Researcher: The target is the Nudix hydrolase domain of Arabidopsis thaliana Nudix hydrolase 4.

Target sequence: GYRQVVGCVPYRYKKQEVNGVETQVIQVLLVSAQKGKGMLFPKGGWETDESMEEAALRETIEEAGVTGELEEKLGKWQYKSKRHSIIHDGYMFALLVSQEFERWPEAEMRQRRWVSLDEAREVCQNWWMREALEAFI

Starting binder: QQLPSDFSFEDLIDRIYSAFMMDFDREYKKAGDDDEKREEARKLFRFFTRLLIALIAFLRAQEKKQQQ

A model of the two together, with the target as the first chain:
């Protein structure tokens, strides 16, 4: 069967003031790739002893150090890894972040960065993650 | 470390998570270059993370029950 990968588009609302007018904007959280360059949403393998939702939350804590309220699934994508001939099933969920931990397992190997939606469109390296971002918007 | 009168479930979760993270850091450093011991530390942290996620779900269910 195909490798099952789950992940999240973690997001938050941020108050912004422009010319004395307070507005709210959405930011999303990206992490740097473990090897090489680029930014991506946190994702990882779905284990057999957890639900898809549990896996999405777990991988997001492990890779990005955030958690919150998991929302509806944004979609499913089939893609082929550069280094593997194996087809992957990737599932992505929106995550309204309520906790951002200072330390997490991959903190020394990954940077995490809150960016605007426009910046996310520009820097997110994977085509299927860009499609997930468009579904989120 | 303060325990304010408005102690919240978010503060509790952060404290629990921090304790797990400290244990992980200790075990990971103790493993050094031993890949098997490193993987055991990661598996243990993964298990604790799953328990934390279940705890959060339980606490949210209790909040909804009290609102009824």
């Amino acid at each position: 069967g195909y490798r099952q990968v789950v992940g999240c588009v973690p997001y938050r609302y941020k108050k912004q003031e422009v010319n004395g007018v307070e507005t709210q904007v959405i930011q999303v959280l990206l992490v740097s790739a473990q090897k090489g360059k680029g930014m991506l949403f946190p994702k990882g393998g779905w284990e057999t002893d957890e639900s898809m939702e549990e896996a999405a939350l777990r991988e997001t804590i492990e890779e990005a150090g955030v958690t919150g309220e998991l929302e509806e699934k944004l979609g499913k994508w089939q893609y082929k890894s550069k280094r593997h001939s194996i087809i992957h099933d990737g599932y992505m969920f929106a995550l309204l972040v309520s906790q951002e931990f200072e330390r997490w397992p991959e903190a020394e190997m990954r940077q995490r960065r809150w960016v605007s939606l426009d910046e996310a469109r520009e820097v997110c390296q994977n085509w299927w993650m860009r499609e997930a971002l468009e579904a989120f918007i | 470390q303060q325990l304010p009168s408005d102690f919240s479930f978010e503060d509790l979760i952060d404290r629990i998570y921090s304790a797990f993270m400290m244990d992980f850091d200790r075990e990971y450093k103790k493993a050094g270059d031993d890949d098997e011991k490193r993987e055991e530390a990661r598996k243990l942290f993964r298990f604790f993370t799953r328990l934390l996620i279940a705890l959060i779900a339980f606490l949210r269910a209790q909040e909804k029950k009290q609102q009824q």

Modeller: All structures and binding effects here are predictions, not measurements.

Researcher: What does p.Arg50Phe+p.Arg60Gln do? In the binder's second helix, Arg50 forms a salt bridge with target Asp49, and Arg60 hydrogen-bonds to the backbone of target Gly68.

Modeller: Predicted affinity is about unchanged, so the starting binder remains the working design. Phe50 rests against target Glu54, and Gln60 only grazes the surface. Binder Arg46 loses its salt bridges, while binder Lys64 gains one with target Glu69, which may partly compensate.

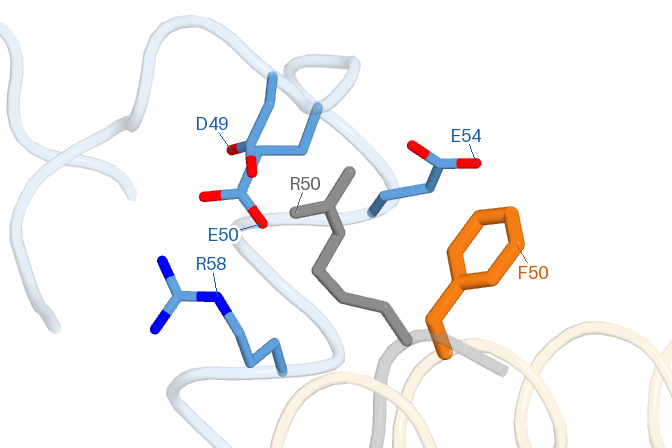
The p.Arg50Phe site, with the old side chain gray, the new one orange, and target Asp49, Glu50, Glu54 and Arg58 blue. These views use one predicted model apiece and draw its polar contacts as dashes; the text counts only contacts that most of the models share.

Researcher: And p.Tyr17Glu+p.Arg46Ser+p.Ile53Val? Tyr17, in the first helix, touches target Ile61 and Phe101 and hydrogen-bonds to the Arg103 backbone. In the second, Arg46 pairs with target Glu47 and Glu62, and Ile53 meets target Leu57, Arg58 and Ile61.

Modeller: A large predicted loss, with no reliable placement of the binder. Putting a charge against a hydrophobic patch while removing salt bridges could explain it, but the substitutions cannot be separated.

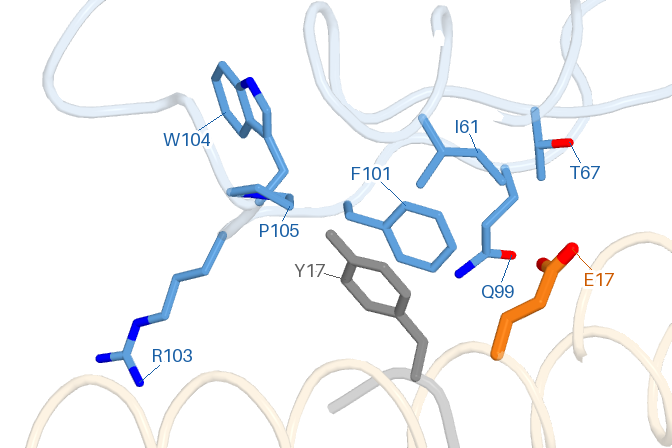
The p.Tyr17Glu site with target Ile61, Phe101 and Arg103.

Researcher: What about p.Glu10Leu+p.Asp14Asn+p.Arg46Ile+p.Ile53Val? In the first helix, Glu10 makes a backbone hydrogen bond with target Gln99, which Asp14 only skims. Arg46 and Ile53 have the contacts just described.

Modeller: The calculation disfavors it. Leu10 loses the hydrogen bond, Asn14 stays peripheral, Ile46 retains only target Arg58, and Val53 only target Leu57. The missing polar contacts probably contribute, since isoleucine cannot pair with acids.

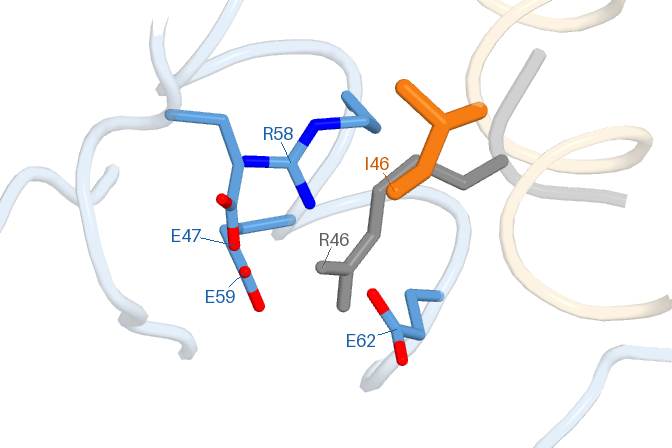
The p.Arg46Ile site with target Glu47, Arg58 and Glu62.

Researcher: Take p.Glu10Gln+p.Asp25Lys. Glu10 lies against target Gln99, and Asp25, farther along the first helix, pairs with target Arg103.

Modeller: Predicted affinity falls. Gln10 hydrogen-bonds to Gln99, but Lys25 finds no lasting partner, and binder Met21 and Phe24 lose contacts with the Arg103 loop. A positive charge facing that arginine is a plausible cause.

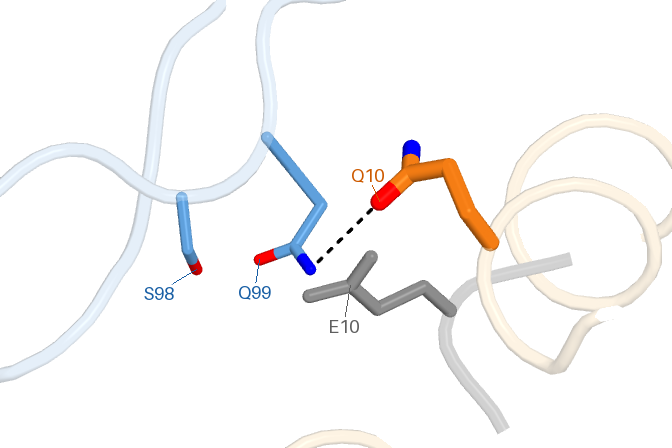
The p.Glu10Gln site with target Ser98 and Gln99.

Researcher: How does p.Glu10Lys+p.Ile13Val+p.Tyr17His fare? Glu10 and Ile13 both touch target Gln99, and Tyr17 sits against target Ile61 and Phe101.

Modeller: The predicted effect is neutral, and nothing is carried forward. Lys10 keeps the backbone hydrogen bond, and Val13 reaches both Gln99 and Phe101. His17 gives up Ile61 but preserves the Phe101 contact and the bond to the target's Arg103 backbone, so a smaller aromatic ring seems adequate.

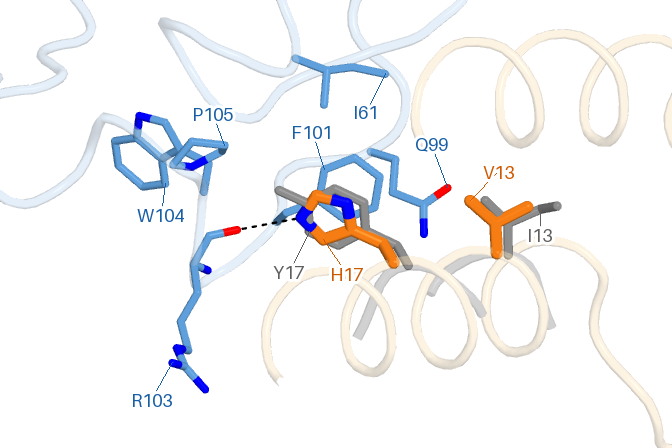
The p.Tyr17His and p.Ile13Val sites with target Ile61, Gln99, Phe101 and Arg103.

Researcher: Consider p.Glu10Asp+p.Asp14Ser+p.Tyr17Asp+p.Phe45Asp. Glu10 touches target Gln99, Asp14 is marginal, and the rings of Tyr17 and second-helix Phe45 meet target Phe101 and Pro105, respectively.

Modeller: This is strongly disfavored by the calculation, which yields no trustworthy bound arrangement. Aspartate is short and costly to strip of water, so it probably makes a poor replacement for rings on nonpolar surfaces.

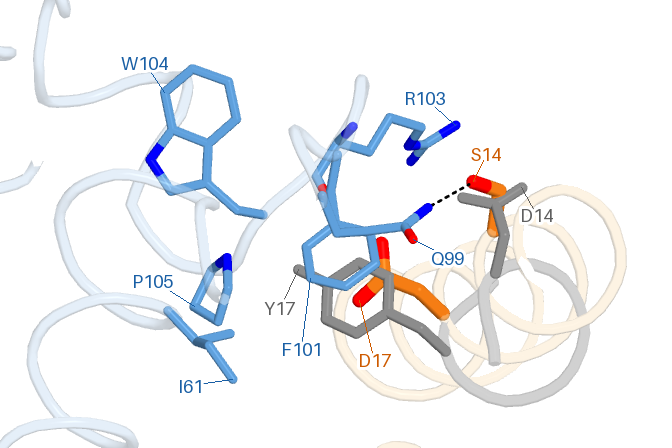
The p.Tyr17Asp and p.Asp14Ser sites with target Gln99, Phe101 and Arg103.

Researcher: What happens with p.Phe45Ala+p.Arg46Leu? Phe45 contacts target Pro105, and Arg46 bridges target Glu47 and Glu62.

Modeller: The predicted effect is negative. Ala45 still reaches Pro105 and Leu46 touches Glu62, but the salt bridges are gone. Binder Tyr17 and Arg50 also lose hydrogen bonds to the target backbone. Lost charge pairing and reduced bulk may both matter.

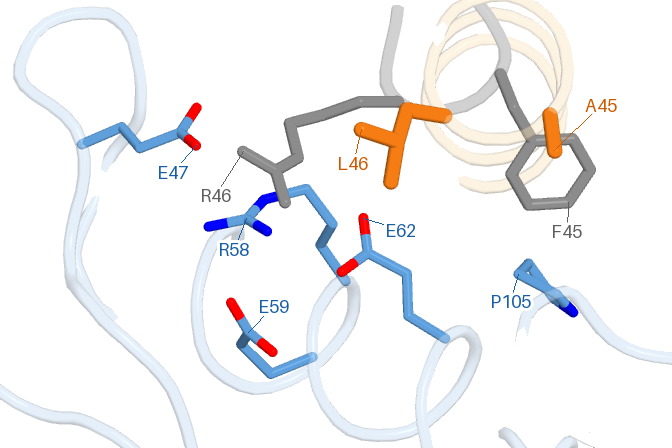
The p.Arg46Leu and p.Phe45Ala sites with target Glu47, Glu62 and Pro105.

Researcher: And p.Asp14Ala+p.Tyr17Thr+p.Arg46Phe? Asp14 hardly reaches the target, whereas Tyr17 engages its Phe101 loop and Arg46 its glutamates.

Modeller: Predicted affinity falls sharply, and the binder's position is too uncertain to assign contacts. As in the earlier large losses, position 17 has no aromatic ring, though the missing charge at 46 could contribute too.

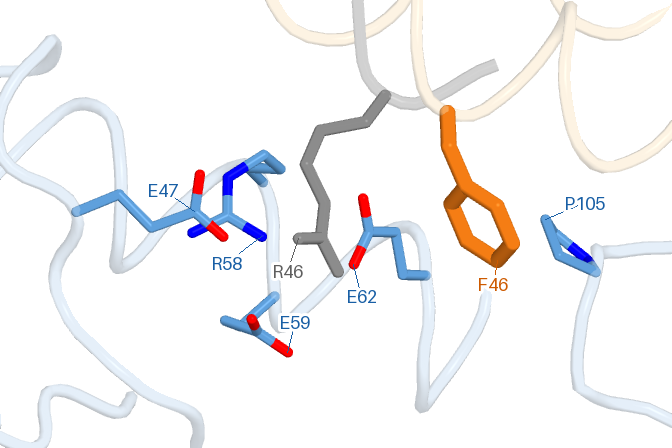
The p.Arg46Phe site with target Glu47, Arg58 and Glu62.

Researcher: What of p.Glu10Gln+p.Arg46Met+p.Thr49Gly+p.Arg50Lys? Glu10 touches target Gln99, Arg46 and Arg50 pair with target acids, and Thr49, in the second helix, nestles against target Arg58 and Ile61.

Modeller: It gives a predicted loss. Gln10 bonds to target Gln99 and Lys50 to the target's Asp49 backbone. Met46 touches target Glu47 and Arg58 without charge pairing, and Gly49 loses steady contact. Fewer salt bridges are a likely cost, and glycine may also loosen the helix.

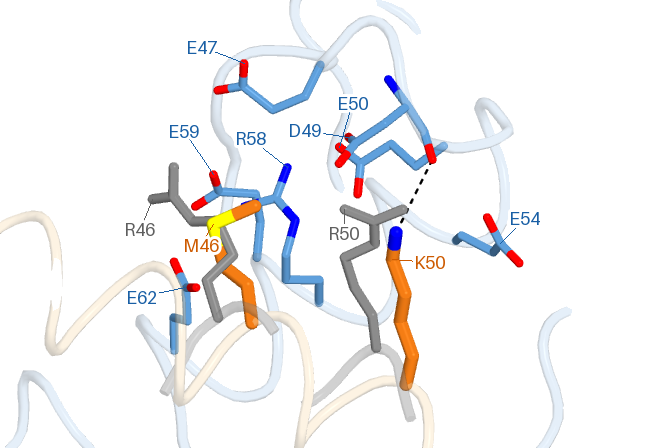
The p.Arg46Met and p.Arg50Lys sites with target Glu47, Asp49, Arg58 and Glu62.

Researcher: How about p.Ile13Phe+p.Tyr17Trp+p.Arg50Lys+p.Arg60Gly? In that order, the old residues contact target Gln99, Phe101, Asp49 and Gly68.

Modeller: The calculation disfavors this design. Phe13 and Trp17 keep their predecessors' contacts, Lys50 switches to target Glu50, and Gly60 disengages. Binder Thr49 and Ile53 lose target Arg58, so perhaps the bulkier rings shift how the helices sit.

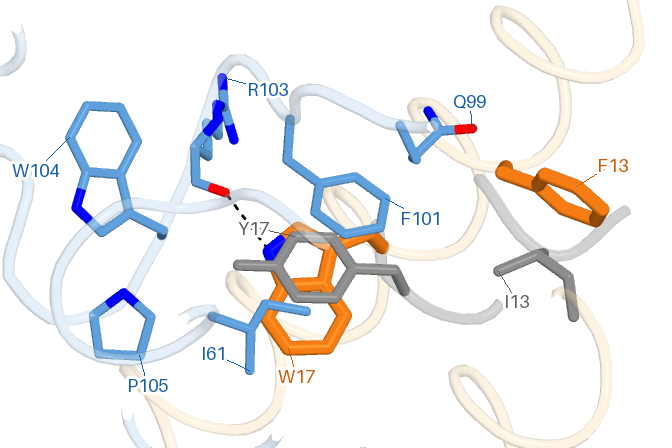
The p.Tyr17Trp and p.Ile13Phe sites with target Ile61, Gln99, Phe101 and Arg103.

Researcher: What does p.Ile13Val+p.Asp25Glu do? Ile13 leans on target Gln99, and Asp25 forms a salt bridge with target Arg103.

Modeller: Predicted affinity rises, and this becomes the working design. Val13 still touches Gln99, while Glu25 keeps the salt bridge and also lies against Arg103. Glutamate's extra reach may help, although neither substitution appears alone.

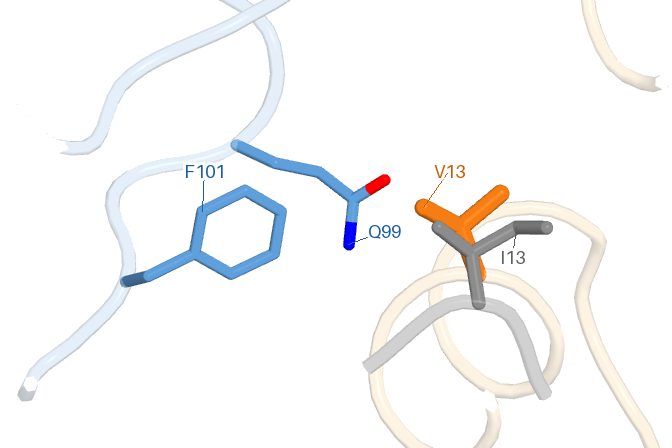
The p.Ile13Val site with target Gln99 and Phe101.

Researcher: On that background, what about p.Tyr17His+p.Met22Ser+p.Phe45Met? Tyr17 contacts target Ile61, Phe101 and Arg103, first-helix Met22 merely brushes Arg103, and Phe45 touches target Pro105.

Modeller: A predicted gain, so all three join the working design. His17 holds Phe101 and the Arg103 backbone, and Met45 keeps Pro105. Ser22 hydrogen-bonds to Arg103, binder Ser18 adds a backbone bond to it, and binder Arg46 gains a salt bridge with target Glu59. The richer polar network is a plausible explanation.

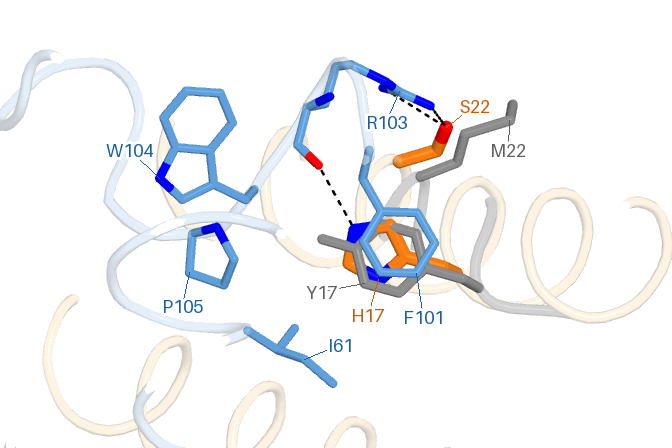
The p.Tyr17His and p.Met22Ser sites with target Phe101 and Arg103.

Researcher: And p.Ser18Gly+p.Ala54Lys? Ser18 has that backbone bond with target Arg103, while Ala54, in the second helix, has no regular partner.

Modeller: Predicted affinity holds level, and the working design stays. Gly18 keeps the bond, and Lys54 pairs with target Glu54. That may be offset elsewhere, as binder Arg46 loses target Glu59 and binder Glu25 sits less closely against Arg103.

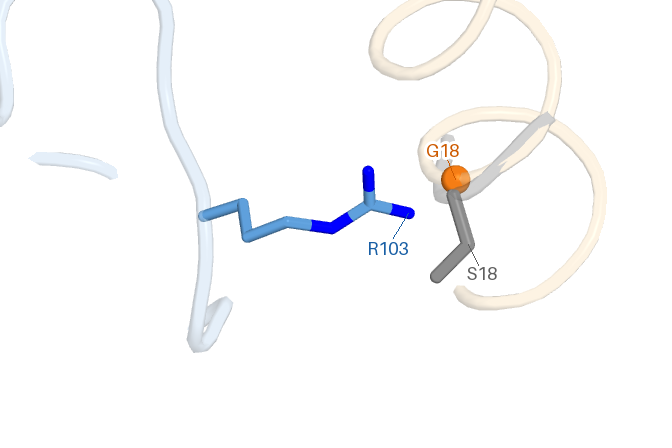
The p.Ser18Gly site with target Arg103.

Researcher: Consider p.His17Glu+p.Glu25Arg+p.Thr49Leu+p.Leu52Met. His17 and Glu25 both bind target Arg103, Thr49 meets target Arg58 and Ile61, and second-helix Leu52 grazes target Phe101.

Modeller: The predicted effect is strongly negative. Glu17 touches Phe101 but loses the Arg103 backbone bond. Arg25 reaches target Trp104 and Glu108, yet puts its charge beside Arg103, and binder Ser18 and Ser22 lose their bonds there. Leu49 adds target Glu62 and Met52 meets Ile61, apparently too little to make up for the disrupted network.

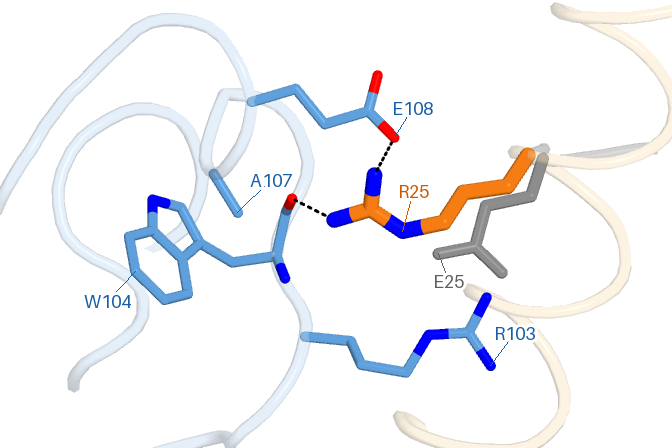
The p.Glu25Arg site with target Arg103, Trp104 and Glu108.

Researcher: What about p.Glu10Lys+p.Ser18Gly+p.Arg50Lys+p.Ile53Val? Glu10 and Ser18 make backbone bonds with target Gln99 and Arg103. Arg50 now pairs with target Asp49 and Glu50, and Ile53 touches target Leu57, Arg58 and Ile61.

Modeller: The calculation favors it, making it the new working design. Both backbone bonds persist, and Lys10 adds target Ser98. Lys50 pairs with target Glu47 and Asp49, despite nearby Arg58, and Val53 trades Ile61 for target Glu54. Each substitution has appeared in a neutral or disfavored design, so the benefit may depend on the combination or background.

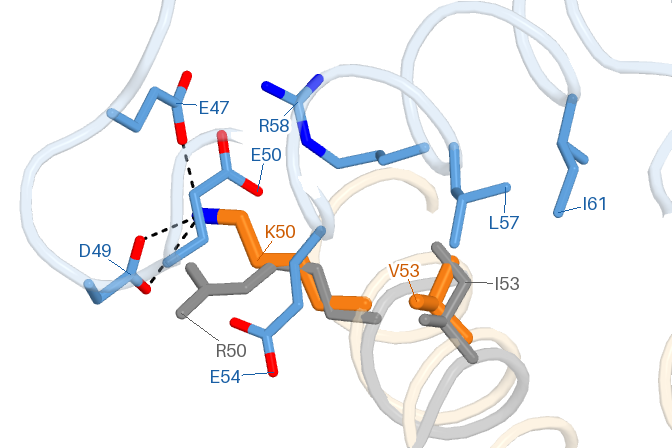
The p.Arg50Lys and p.Ile53Val sites with target Glu47, Asp49, Glu54, Leu57 and Arg58.

Researcher: How does p.Asp14Ala+p.Gln66Ala fare? Asp14 skims target Gln99 and Phe101, and Gln66, near the binder's end, makes no consistent contact.

Modeller: There is no clear predicted change, and neither is kept. The alanines are just as peripheral, suggesting these side chains contribute little.

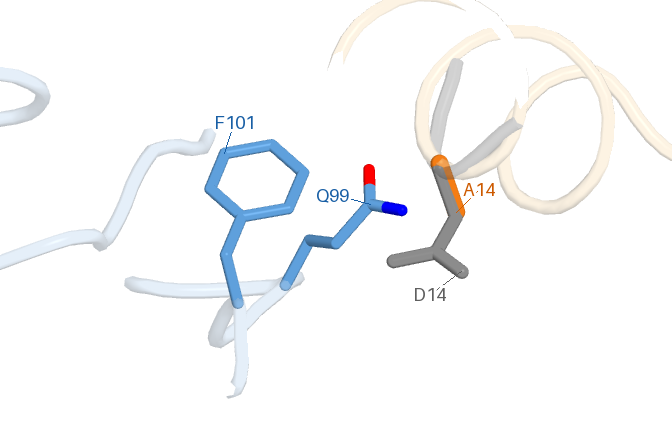
The p.Asp14Ala site with target Gln99 and Phe101.

Researcher: And p.Lys10Arg+p.Arg46Leu? Lys10 touches target Ser98 and Gln99, and Arg46 bridges target Glu47 and Glu62.

Modeller: This brings a predicted loss. Arg10 keeps the Gln99 bond and adds one to the Ser98 backbone, whereas Leu46 retains only target Arg58. The lost salt bridges are the likelier cause, consistent with every uncharged replacement at 46 so far.

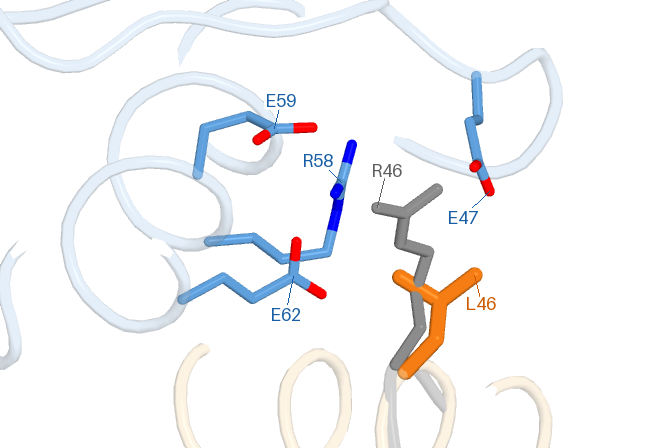
The p.Arg46Leu site with target Glu47, Arg58 and Glu62.

Researcher: What happens with p.Arg46Lys+p.Leu52Met+p.Arg60Asp? Arg46 pairs with those same glutamates, Leu52 lightly touches target Ile61 and Phe101, and Arg60 bonds to the target's Gly68 backbone.

Modeller: Predicted affinity is essentially the same, so the working design stands. Lys46 keeps a salt bridge with target Glu47, while Met52 and Asp60 make no stable contact. A positive charge at 46 seems sufficient, and the Gly68 bond looks dispensable.

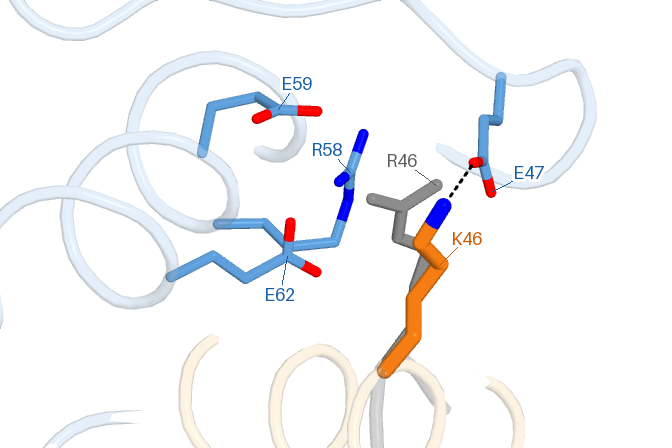
The p.Arg46Lys site with target Glu47, Arg58 and Glu62.

Researcher: Which design is best overall?

Modeller: The working design, which carries p.Glu10Lys+p.Ile13Val+p.Tyr17His+p.Ser18Gly+p.Met22Ser+p.Asp25Glu+p.Phe45Met+p.Arg50Lys+p.Ile53Val. It shows a large predicted gain over the start, with a confidently modelled interface.

Final binder: QQLPSDFSFKDLVDRIHGAFMSDFEREYKKAGDDDEKREEARKLMRFFTKLLVALIAFLRAQEKKQQQ

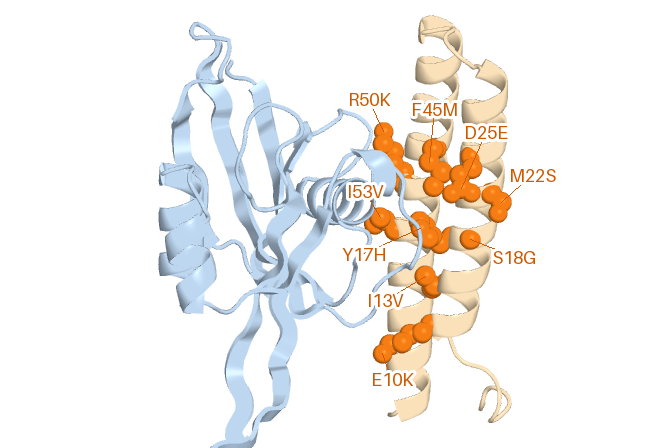
The whole final complex, with the target pale blue, the binder pale orange, and side chains that differ from the start as orange spheres.

Researcher: What does this target want from a binder?

Modeller: On the first helix, the predictions favor histidine or tyrosine at 17, against target Phe101 and the Arg103 backbone. They also favor surrounding target Arg103 with an acid at 25 and a small hydrogen-bonding residue at 22, while binder Met21 covers target Arg103 through Pro105. Binder Lys10 and Val13 suit the surface around target Gln99.

On the second helix, they favor a positive charge at 46 for target Glu47 and Glu62. Methionine at 45 suits target Pro105, and compact binder Thr49 and Val53 fit along the target helix bearing Arg58. Binder Lys50 serves target Glu47 and Asp49, though positions 50 and 60 appear more forgiving.

The predictions argue against an acid or threonine at 17, a positive charge at 25, and an uncharged residue at 46. Because substitutions always come in groups, these preferences are inferred from recurring patterns.